The target was an XRE family transcriptional regulator from Bacillales.

Target sequence: MGVNYLLKVRLKEILESKPEYTQKRLAQETGIQPTTIAEIANNMRTTFNRSHLTKIAKVLQITDMNELFKLDEDE

Starting nanobody, numbered sequentially: QVQLVESGGGSVQPGGSLRLSCVVSGYTSDLVLMGWFRQVPGKGLEWVSGIIPIFRPPYYADSVKGRFTISQDNAKNTVYLQMNSLKPEDTAMYYCAADEEIVTLLADLGYWGKGTQVTVSS

Backbone model:
């Protein structure tokens, strides 16, 4: 269907901008496994779990889709 | 089985408005990623606007921000695209698409309509 778009999360960038937050702290506060947080932050997943994104967004106080996601073109 | 049917396309002069509708049928659970795409002849698809319901505001491509508004009417299982201040460059086939999951590759959205033509001509 033409040009492919990749929906990626900016989680790594967001955490780097917040000195009080590490991936470890985010895992603790959300209850999500640390390995899952790392996979999300490194955009290693092909889908995102709705519950995971909800918990992450709540802890980081993100409501704007454009703050959490970016759109990349896939070649 | 989920089916998406677009309507509301047509011809309009520059500066005009159109409202596209995408009726969702066969809907058995929550669609969590929904959007409008458009295709100009000879070009690829462009993601125009999208909703992930846990977030606000919706996504809009820079070329349509301030002119287009995506919305949803749960009572009618319908997603809308209100298009104001239309320009000749908005001429395209408009598709709605959706999925029960938040997929990373948007070409992999599981449900696609057949499209509705929008033509903006001077």
């Amino acid at each position: 269907m033409g040009v492919n778009y990749l929906l990626k999360v900016r989680l790594k960038e967001i955490l780097e901008s917040k000195p009080e937050y590490t991936q470890k702290r985010l895992a603790q506060e959300t209850g999500i496994q640390p390995t899952t947080i790392a996979e999300i932050a490194n955009n290693m997943r092909t889908t995102f779990n709705r519950s995971h994104l909800t918990k992450i967004a709540k802890v980081l106080q993100i409501t704007d889709m454009n703050e959490l996601f970016k759109l990349d073109e896939d070649e | 089985q989920v089916q998406l049917v677009e309507s509301g396309g047509g011809s309009v002069q520059p500066g005009g408005s159109l409202r596209l509708s995408c009726v969702v049928s066969g809907y058995t659970s929550d669609l969590v990623l929904m959007g409008w795409f458009r295709q100009v002849p000879g070009k690829g698809l462009e993601w125009v606007s999208g909703i992930i319901p846990i977030f606000r505001p919706p996504y809009y491509a820079d070329s349509v921000k301030g002119r287009f508004t995506i919305s949803q009417d749960n009572a009618k299982n319908t997603v809308y695209l209100q298009m104001n201040s239309l320009k000749p460059e908005d001429t395209a086939m408009y598709y709605c698409a959706a999925d029960e999951e938040i997929v990373t590759l948007l070409a992999d959205l599981g449900y696609w309509g057949k499209g509705t033509q929008v033509t903006v001509s001077s």

All structures and binding outcomes here were computed, not measured.

Step 1 made the swaps V32K, L105Y and L106G. In the binder's CDR1, Val32 had touched target Arg50. In CDR3, Leu105 had touched target Asn4 and Leu6, and Leu106 had packed and paired backbones with target Tyr5. The variant ranked worse than the start. No reliable pose emerged, but lysine may have repelled Arg50, and glycine left no side chain for Tyr5.

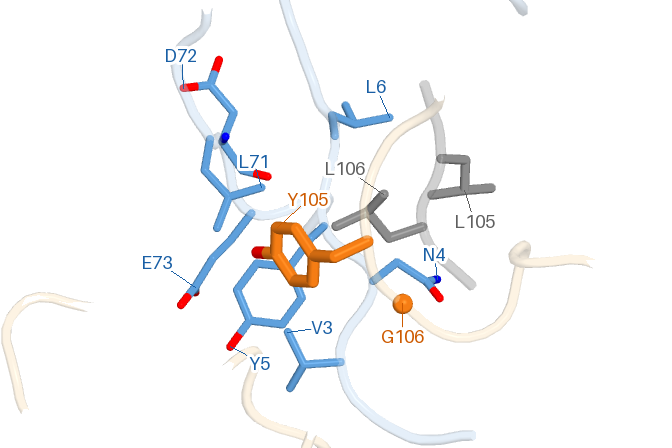
L105Y and L106G overlaid on the earlier pose near target Asn4, Tyr5 and Leu6, with old side chains gray, new ones orange and target residues blue. In every panel, a dashed line is a polar contact in that particular model; the text follows the consensus of the predictions, so the two can differ.

Step 2 tried I54V, P58L and I102P. In CDR2, Ile54 had touched target Thr54 and Pro58 had grazed target Asn66, while CDR3's Ile102 had packed and paired backbones with target Phe48. Predicted affinity was lower. The pose was uncertain, though proline, lacking an amide hydrogen, could have disrupted that pairing.

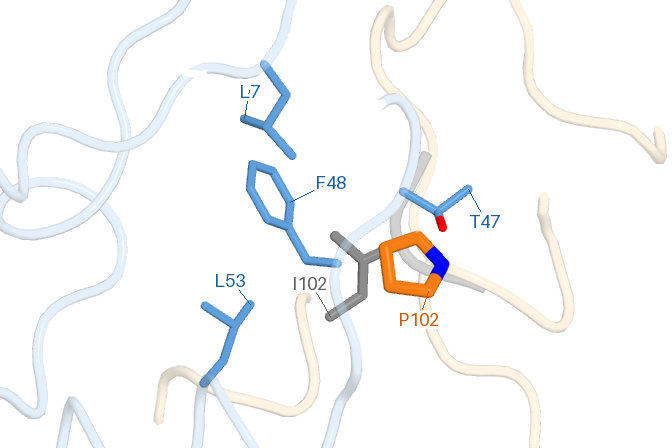
I102P overlaid on the earlier pose near target Thr47 and Phe48.

Step 3 combined I52Y and I102G. Binder Ile52 had rested on target Met65 and Phe69, and Ile102 on target Phe48. The pair underperformed in silico and could not be placed confidently. Tyrosine may have crowded one hydrophobic patch while glycine vacated another.

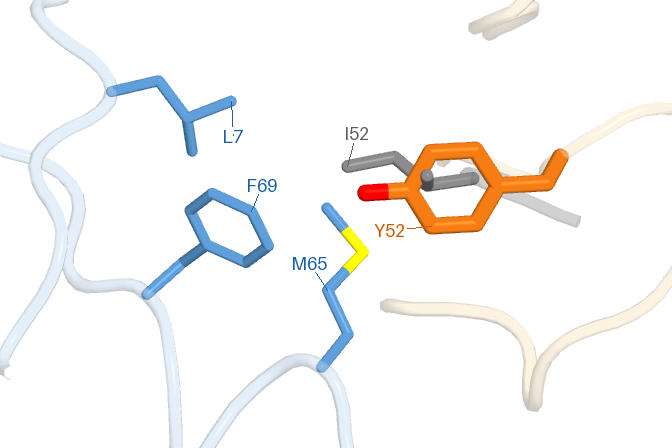
I52Y overlaid on the earlier pose near target Leu7, Met65 and Phe69.

Step 4 introduced V32D, I54V and E100R. The first two positions had touched target Arg50 and Thr54, whereas Glu100 had no steady partner. The set was predicted to diminish binding. Without a dependable pose, the cause stayed unclear.

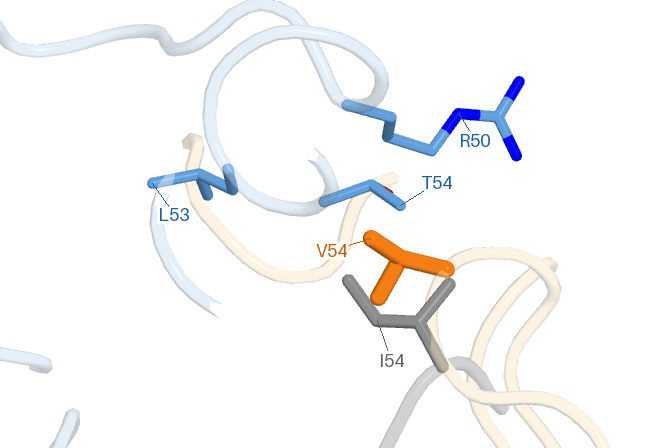
I54V near target Arg50, Leu53 and Thr54.

Step 5 made F55Y, E101S and I102Q. Binder Phe55 had sat among target Ala57, Thr63, Met65, Leu68 and Phe69, with Glu101 on target Thr47 and Ile102 on target Phe48. This was expected to be a weaker binder. Its placement was unresolved, but polar groups plausibly suited the greasy surfaces poorly.

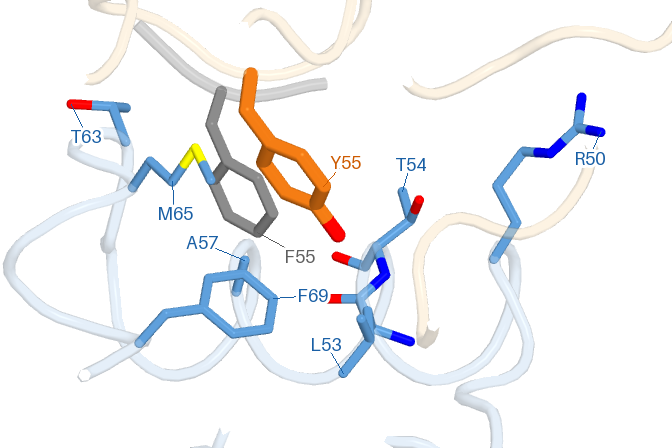
F55Y overlaid on the earlier pose near target Ala57, Met65 and Phe69.

Step 6 tested I54V, T104I and L105F. Binder Thr104 had paired backbones with target Leu7 and Thr46, made a further hydrogen bond to Thr46's backbone, and leaned on Thr46 and Phe48. The other positions had touched target Thr54, Asn4 and Leu6. The design ranked worse and gave no trustworthy pose; extra bulk in CDR3 was one possible cause.

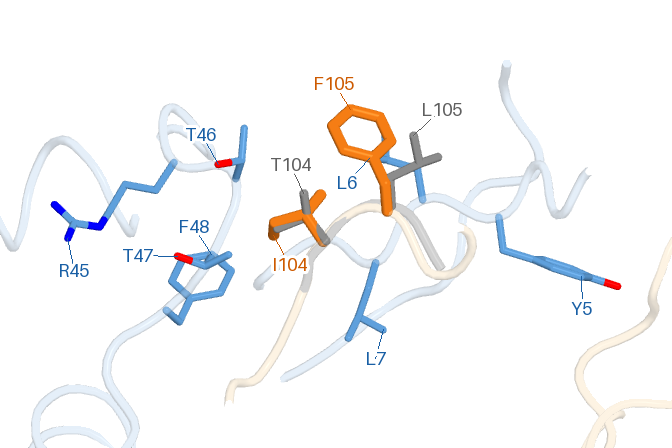
T104I and L105F near target Leu6, Thr46 and Phe48.

Step 7 brought E101N, I102M and L106F to positions that had touched target Thr47, Phe48 and Tyr5, respectively. Computed affinity was lower, and the structure was too uncertain to explain why.

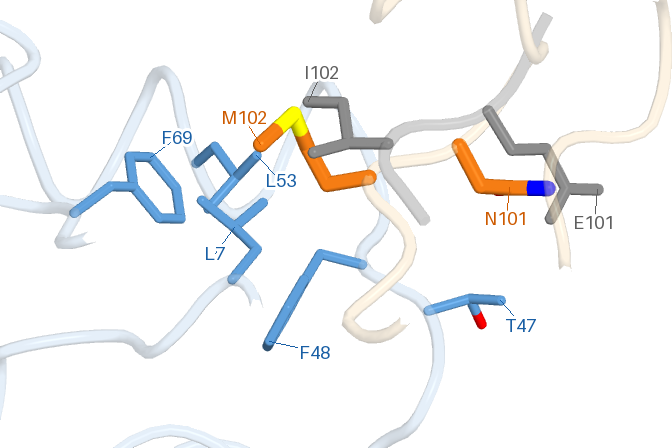
I102M and E101N near target Thr47 and Phe48.

Step 8 applied V32I, F55A and L105I, where the old residues had met target Arg50, the patch around Met65, and Asn4 and Leu6. It underperformed in silico. No pose was convincing, though alanine presumably gave up much of the ring's hydrophobic packing.

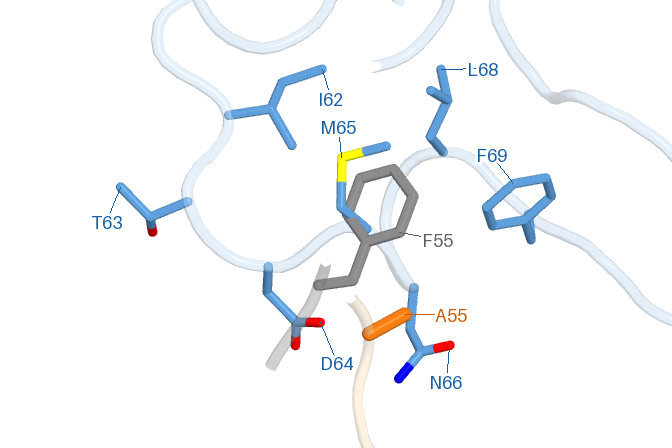
F55A near target Met65, Leu68 and Phe69.

Step 9 paired P53I with F55W. Binder Pro53 had no lasting contact, while Phe55 had occupied the target's Met65 patch. The variant ranked better and became the current lead. Trp55 lay against target Leu53, Ala57, Met65 and Leu68, while Ile53 grazed target Arg50 and Ile54 packed against it. Binder Asp30 lost its salt bridge to Arg50, and binder Arg56 its backbone bonds to target Thr63 and Asp64. The larger ring may have offset those losses, although neither swap was tested alone.

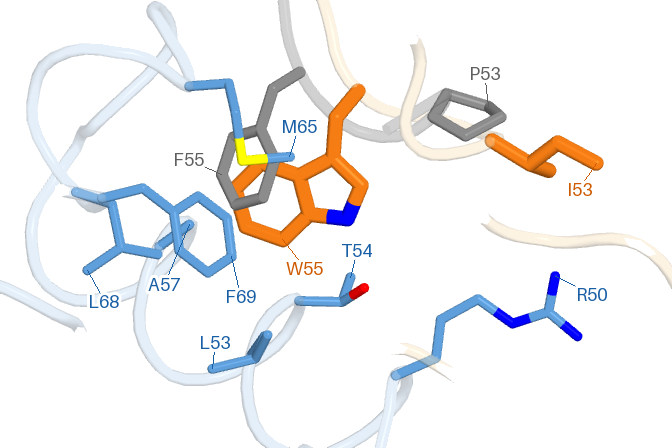
F55W and P53I near target Arg50, Leu53 and Met65.

Step 10 added I52V, Y59F and L105F to that lead. Ile52 had touched target Met65 and Phe69, Tyr59 had brushed target Asn66 and Leu71, and Leu105 had touched target Leu6. The swaps were predicted to diminish binding, with no reliable pose to show which mattered.

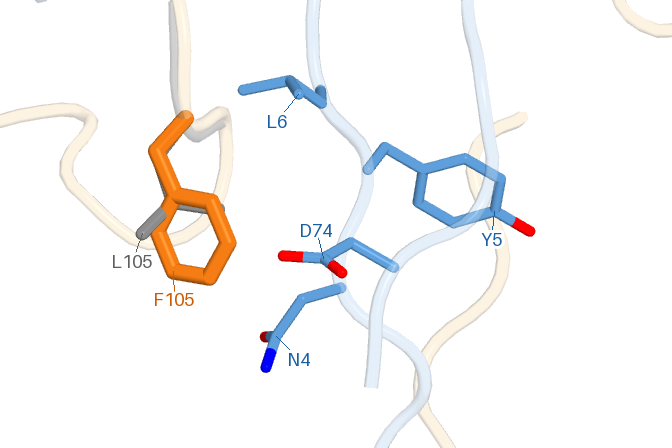
L105F near target Asn4 and Leu6.

Step 11 made Y59H and T104V, altering the light contact with target Asn66 and Leu71 and the threonine bonded to target Leu7 and Thr46. It ranked worse. His59 hydrogen-bonded to target Asn66. Val104 kept the backbone pairing and reached target Leu6 but lost the extra bond to Thr46, and binder Leu45 left target Met1. These mixed changes did not identify a cause.

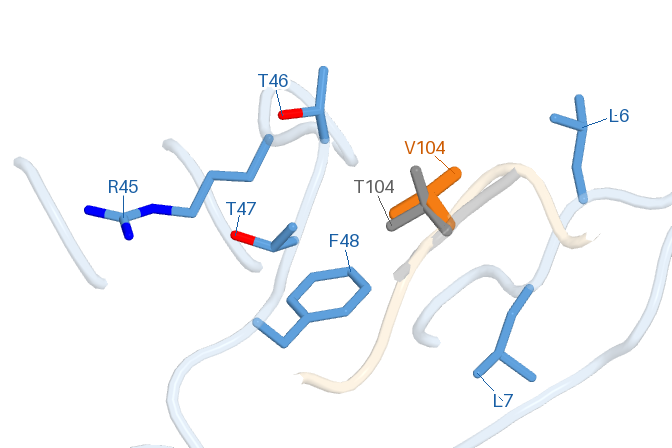
T104V near target Leu6, Thr46 and Phe48.

Step 12 combined V32D, P57V and P58T. Val32 had grazed target Arg50, Pro57 had rested on target Asp64, and Pro58 had brushed target Asn66. Predicted affinity was far higher, making this the current lead. In a shifted pose, Asp32 formed a salt bridge with target Arg50, Val57 packed against target Met65, Asn66 and Phe69, and Thr58 remained marginal. Binder Ile52 and Tyr59 gained target Leu7, and Trp55 gained Arg50. Charge pairing and hydrophobic repacking probably worked together, since V32D had not sufficed alongside other swaps in step 4.

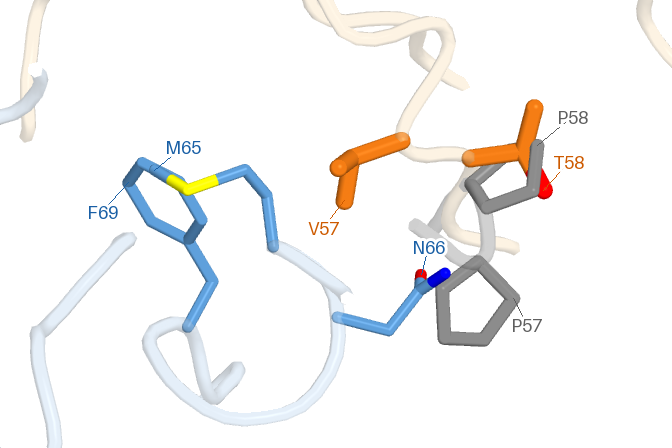
P57V and P58T near target Met65, Asn66 and Phe69, with the earlier binder overlaid on the variant's pose.

Step 13 tried D32N and L106H. Asp32 had bridged to target Arg50, and Leu106 had paired backbones with target Tyr5 while touching it and Leu71. The result was expected to be a far weaker binder. Its pose was unresolved; losing the charge, putting a polar ring on a hydrophobic surface, or both could have been responsible.

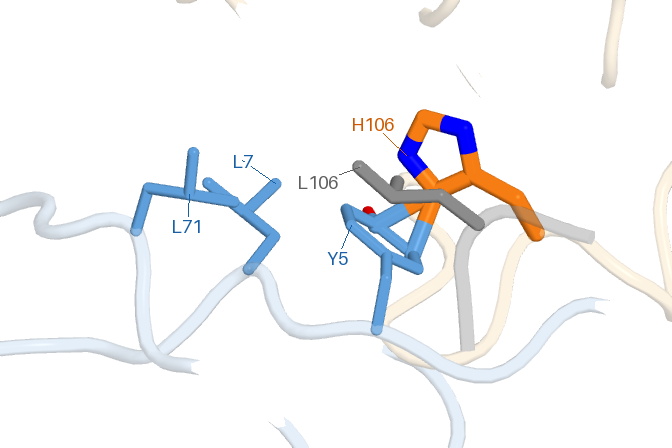
L106H near target Tyr5, Leu7 and Leu71.

Step 14 introduced W55Y, E101L and I102Y. Trp55 had touched target Arg50, Leu53, Met65 and Phe69, Glu101 target Thr47, and Ile102 target Phe48 and Arg50. The design ranked far worse and lacked a credible pose. Tyrosine may have covered less surface at 55 or been too bulky at 102.

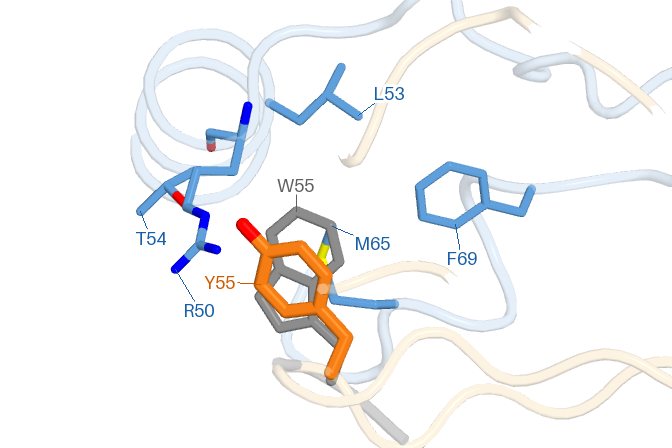
W55Y overlaid on the earlier pose near target Arg50, Leu53, Met65 and Phe69.

Step 15 made D30V, I54A and T104V. In the current lead, Asp30 had again bridged to target Arg50, Ile54 had only grazed it, and Thr104 had bonded to target Leu7 and Thr46. The set was predicted to boost binding and was carried forward. Val30 gave up its bridge, but binder Ala54 and Asp32 packed against Arg50, and Val104 added target Leu6 while keeping the backbone pairing. A closer fit around Arg50 may have helped; valine's share was uncertain given step 11.

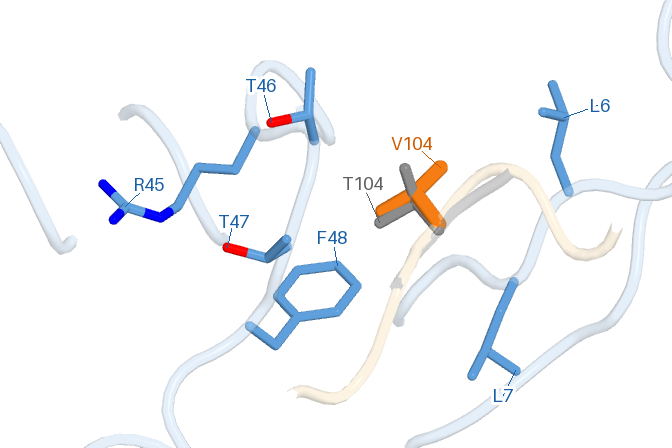
T104V near target Leu6, Leu7, Thr46 and Phe48.

Step 16 paired L106F with L109M. Leu106 had packed and bonded with target Tyr5, while Leu109 had no steady contact. The variant ranked about the same and was not kept. Phe106 traded Tyr5 for target Leu7 and Leu71, apparently an even exchange, and Met109 found no partner.

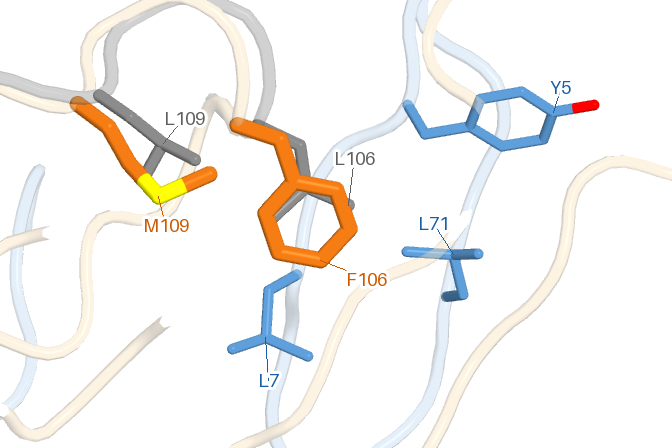
L106F and L109M with target Tyr5, Leu7 and Leu71.

Step 17 repeated L106F and L109M with Y59H. Tyr59 had touched target Leu7, Phe69 and Leu71 and hydrogen-bonded to Phe69's backbone. Predicted affinity was essentially unchanged, so the current lead stayed. His59 kept only Leu71, while Phe106 touched target Tyr5, Leu7 and Leu71 and binder Ala61 gained Tyr5, perhaps compensating.

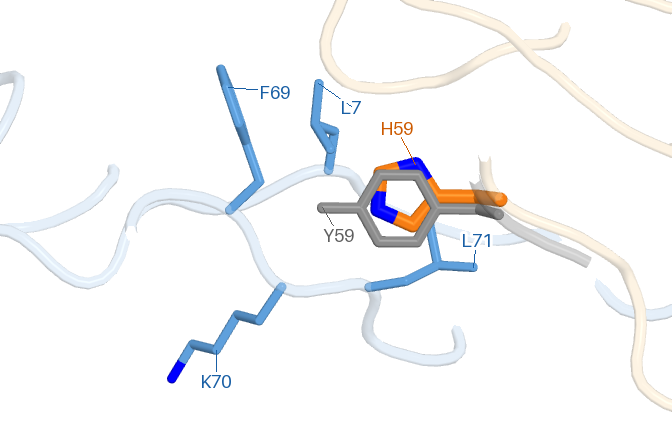
Y59H near target Leu7, Phe69 and Leu71.

Step 18 restored starting residues through D32V, W55F and V104T. Asp32 and Trp55 had both engaged target Arg50, and Val104 had touched target Leu6, Thr46 and Phe48. The variant underperformed in silico. The salt bridge vanished, Phe55 kept the hydrophobic patch but missed Arg50, and Thr104 traded Leu6 for its hydrogen bond. A looser hold on Arg50 likely contributed.

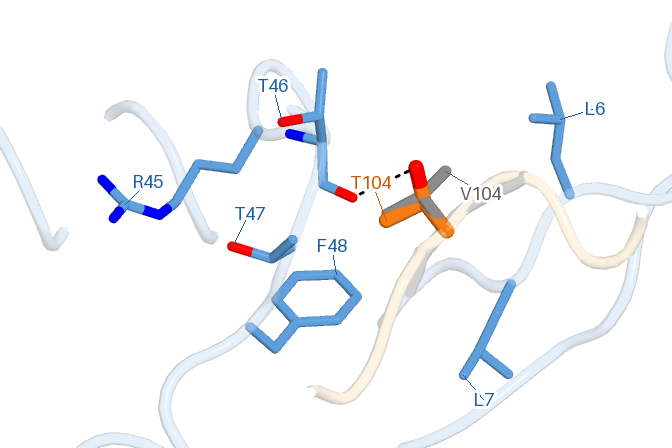
V104T near target Leu6, Thr46 and Phe48.

Step 19 tested D32E and V104A, at the bridge to target Arg50 and the contact with target Leu6, Thr46 and Phe48. It ranked worse. Glu32 kept the bridge, and Ala104 kept the backbone pairing but lost Leu6. That lost packing, or glutamate's greater flexibility, could have explained the drop.

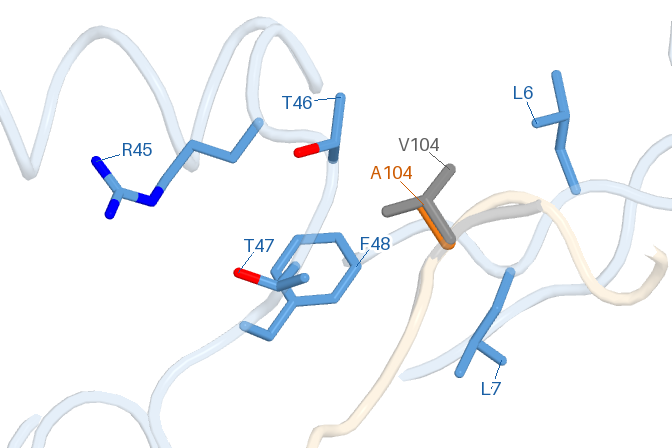
V104A near target Leu6, Thr46 and Phe48.

The best design came from step 15 and ranked far better than the start, with a confidently modelled interface. It carried D30V, V32D, P53I, I54A, F55W, P57V, P58T and T104V.

Final sequence: QVQLVESGGGSVQPGGSLRLSCVVSGYTSVLDLMGWFRQVPGKGLEWVSGIIIAWRVTYYADSVKGRFTISQDNAKNTVYLQMNSLKPEDTAMYYCAADEEIVVLLADLGYWGKGTQVTVSS

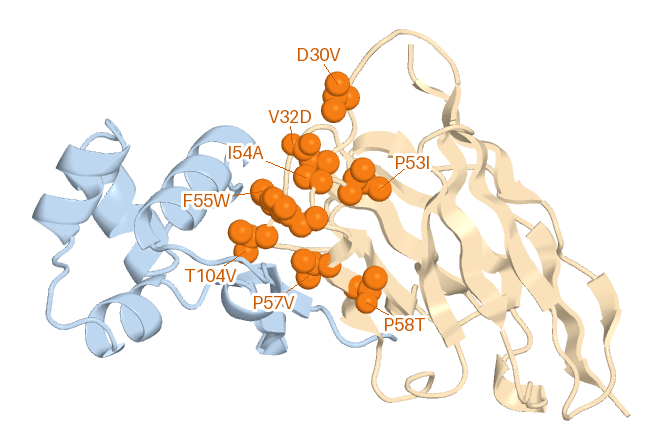
The whole final complex, with the target pale blue, the binder pale orange and side chains that differ from the start as orange spheres.

Although swaps were always tested in groups, the predictions favored surrounding target Arg50 with aspartate at binder position 32, a small residue at 54 and tryptophan at 55. They favored covering the target's hydrophobic Leu7, Leu53, Met65, Phe69 and Leu71 with binder Trp47, Ile52, Trp55, Val57 and Tyr59. In CDR3, the preferred pattern was backbone pairing through Ile102, Val104 and Leu106, with Leu105 alongside and phenylalanine tolerated at 106. They disfavored combinations that removed the charge at 32, shrank the ring at 55, replaced Ile52, Ile102 or Leu105, or put glycine or histidine at 106.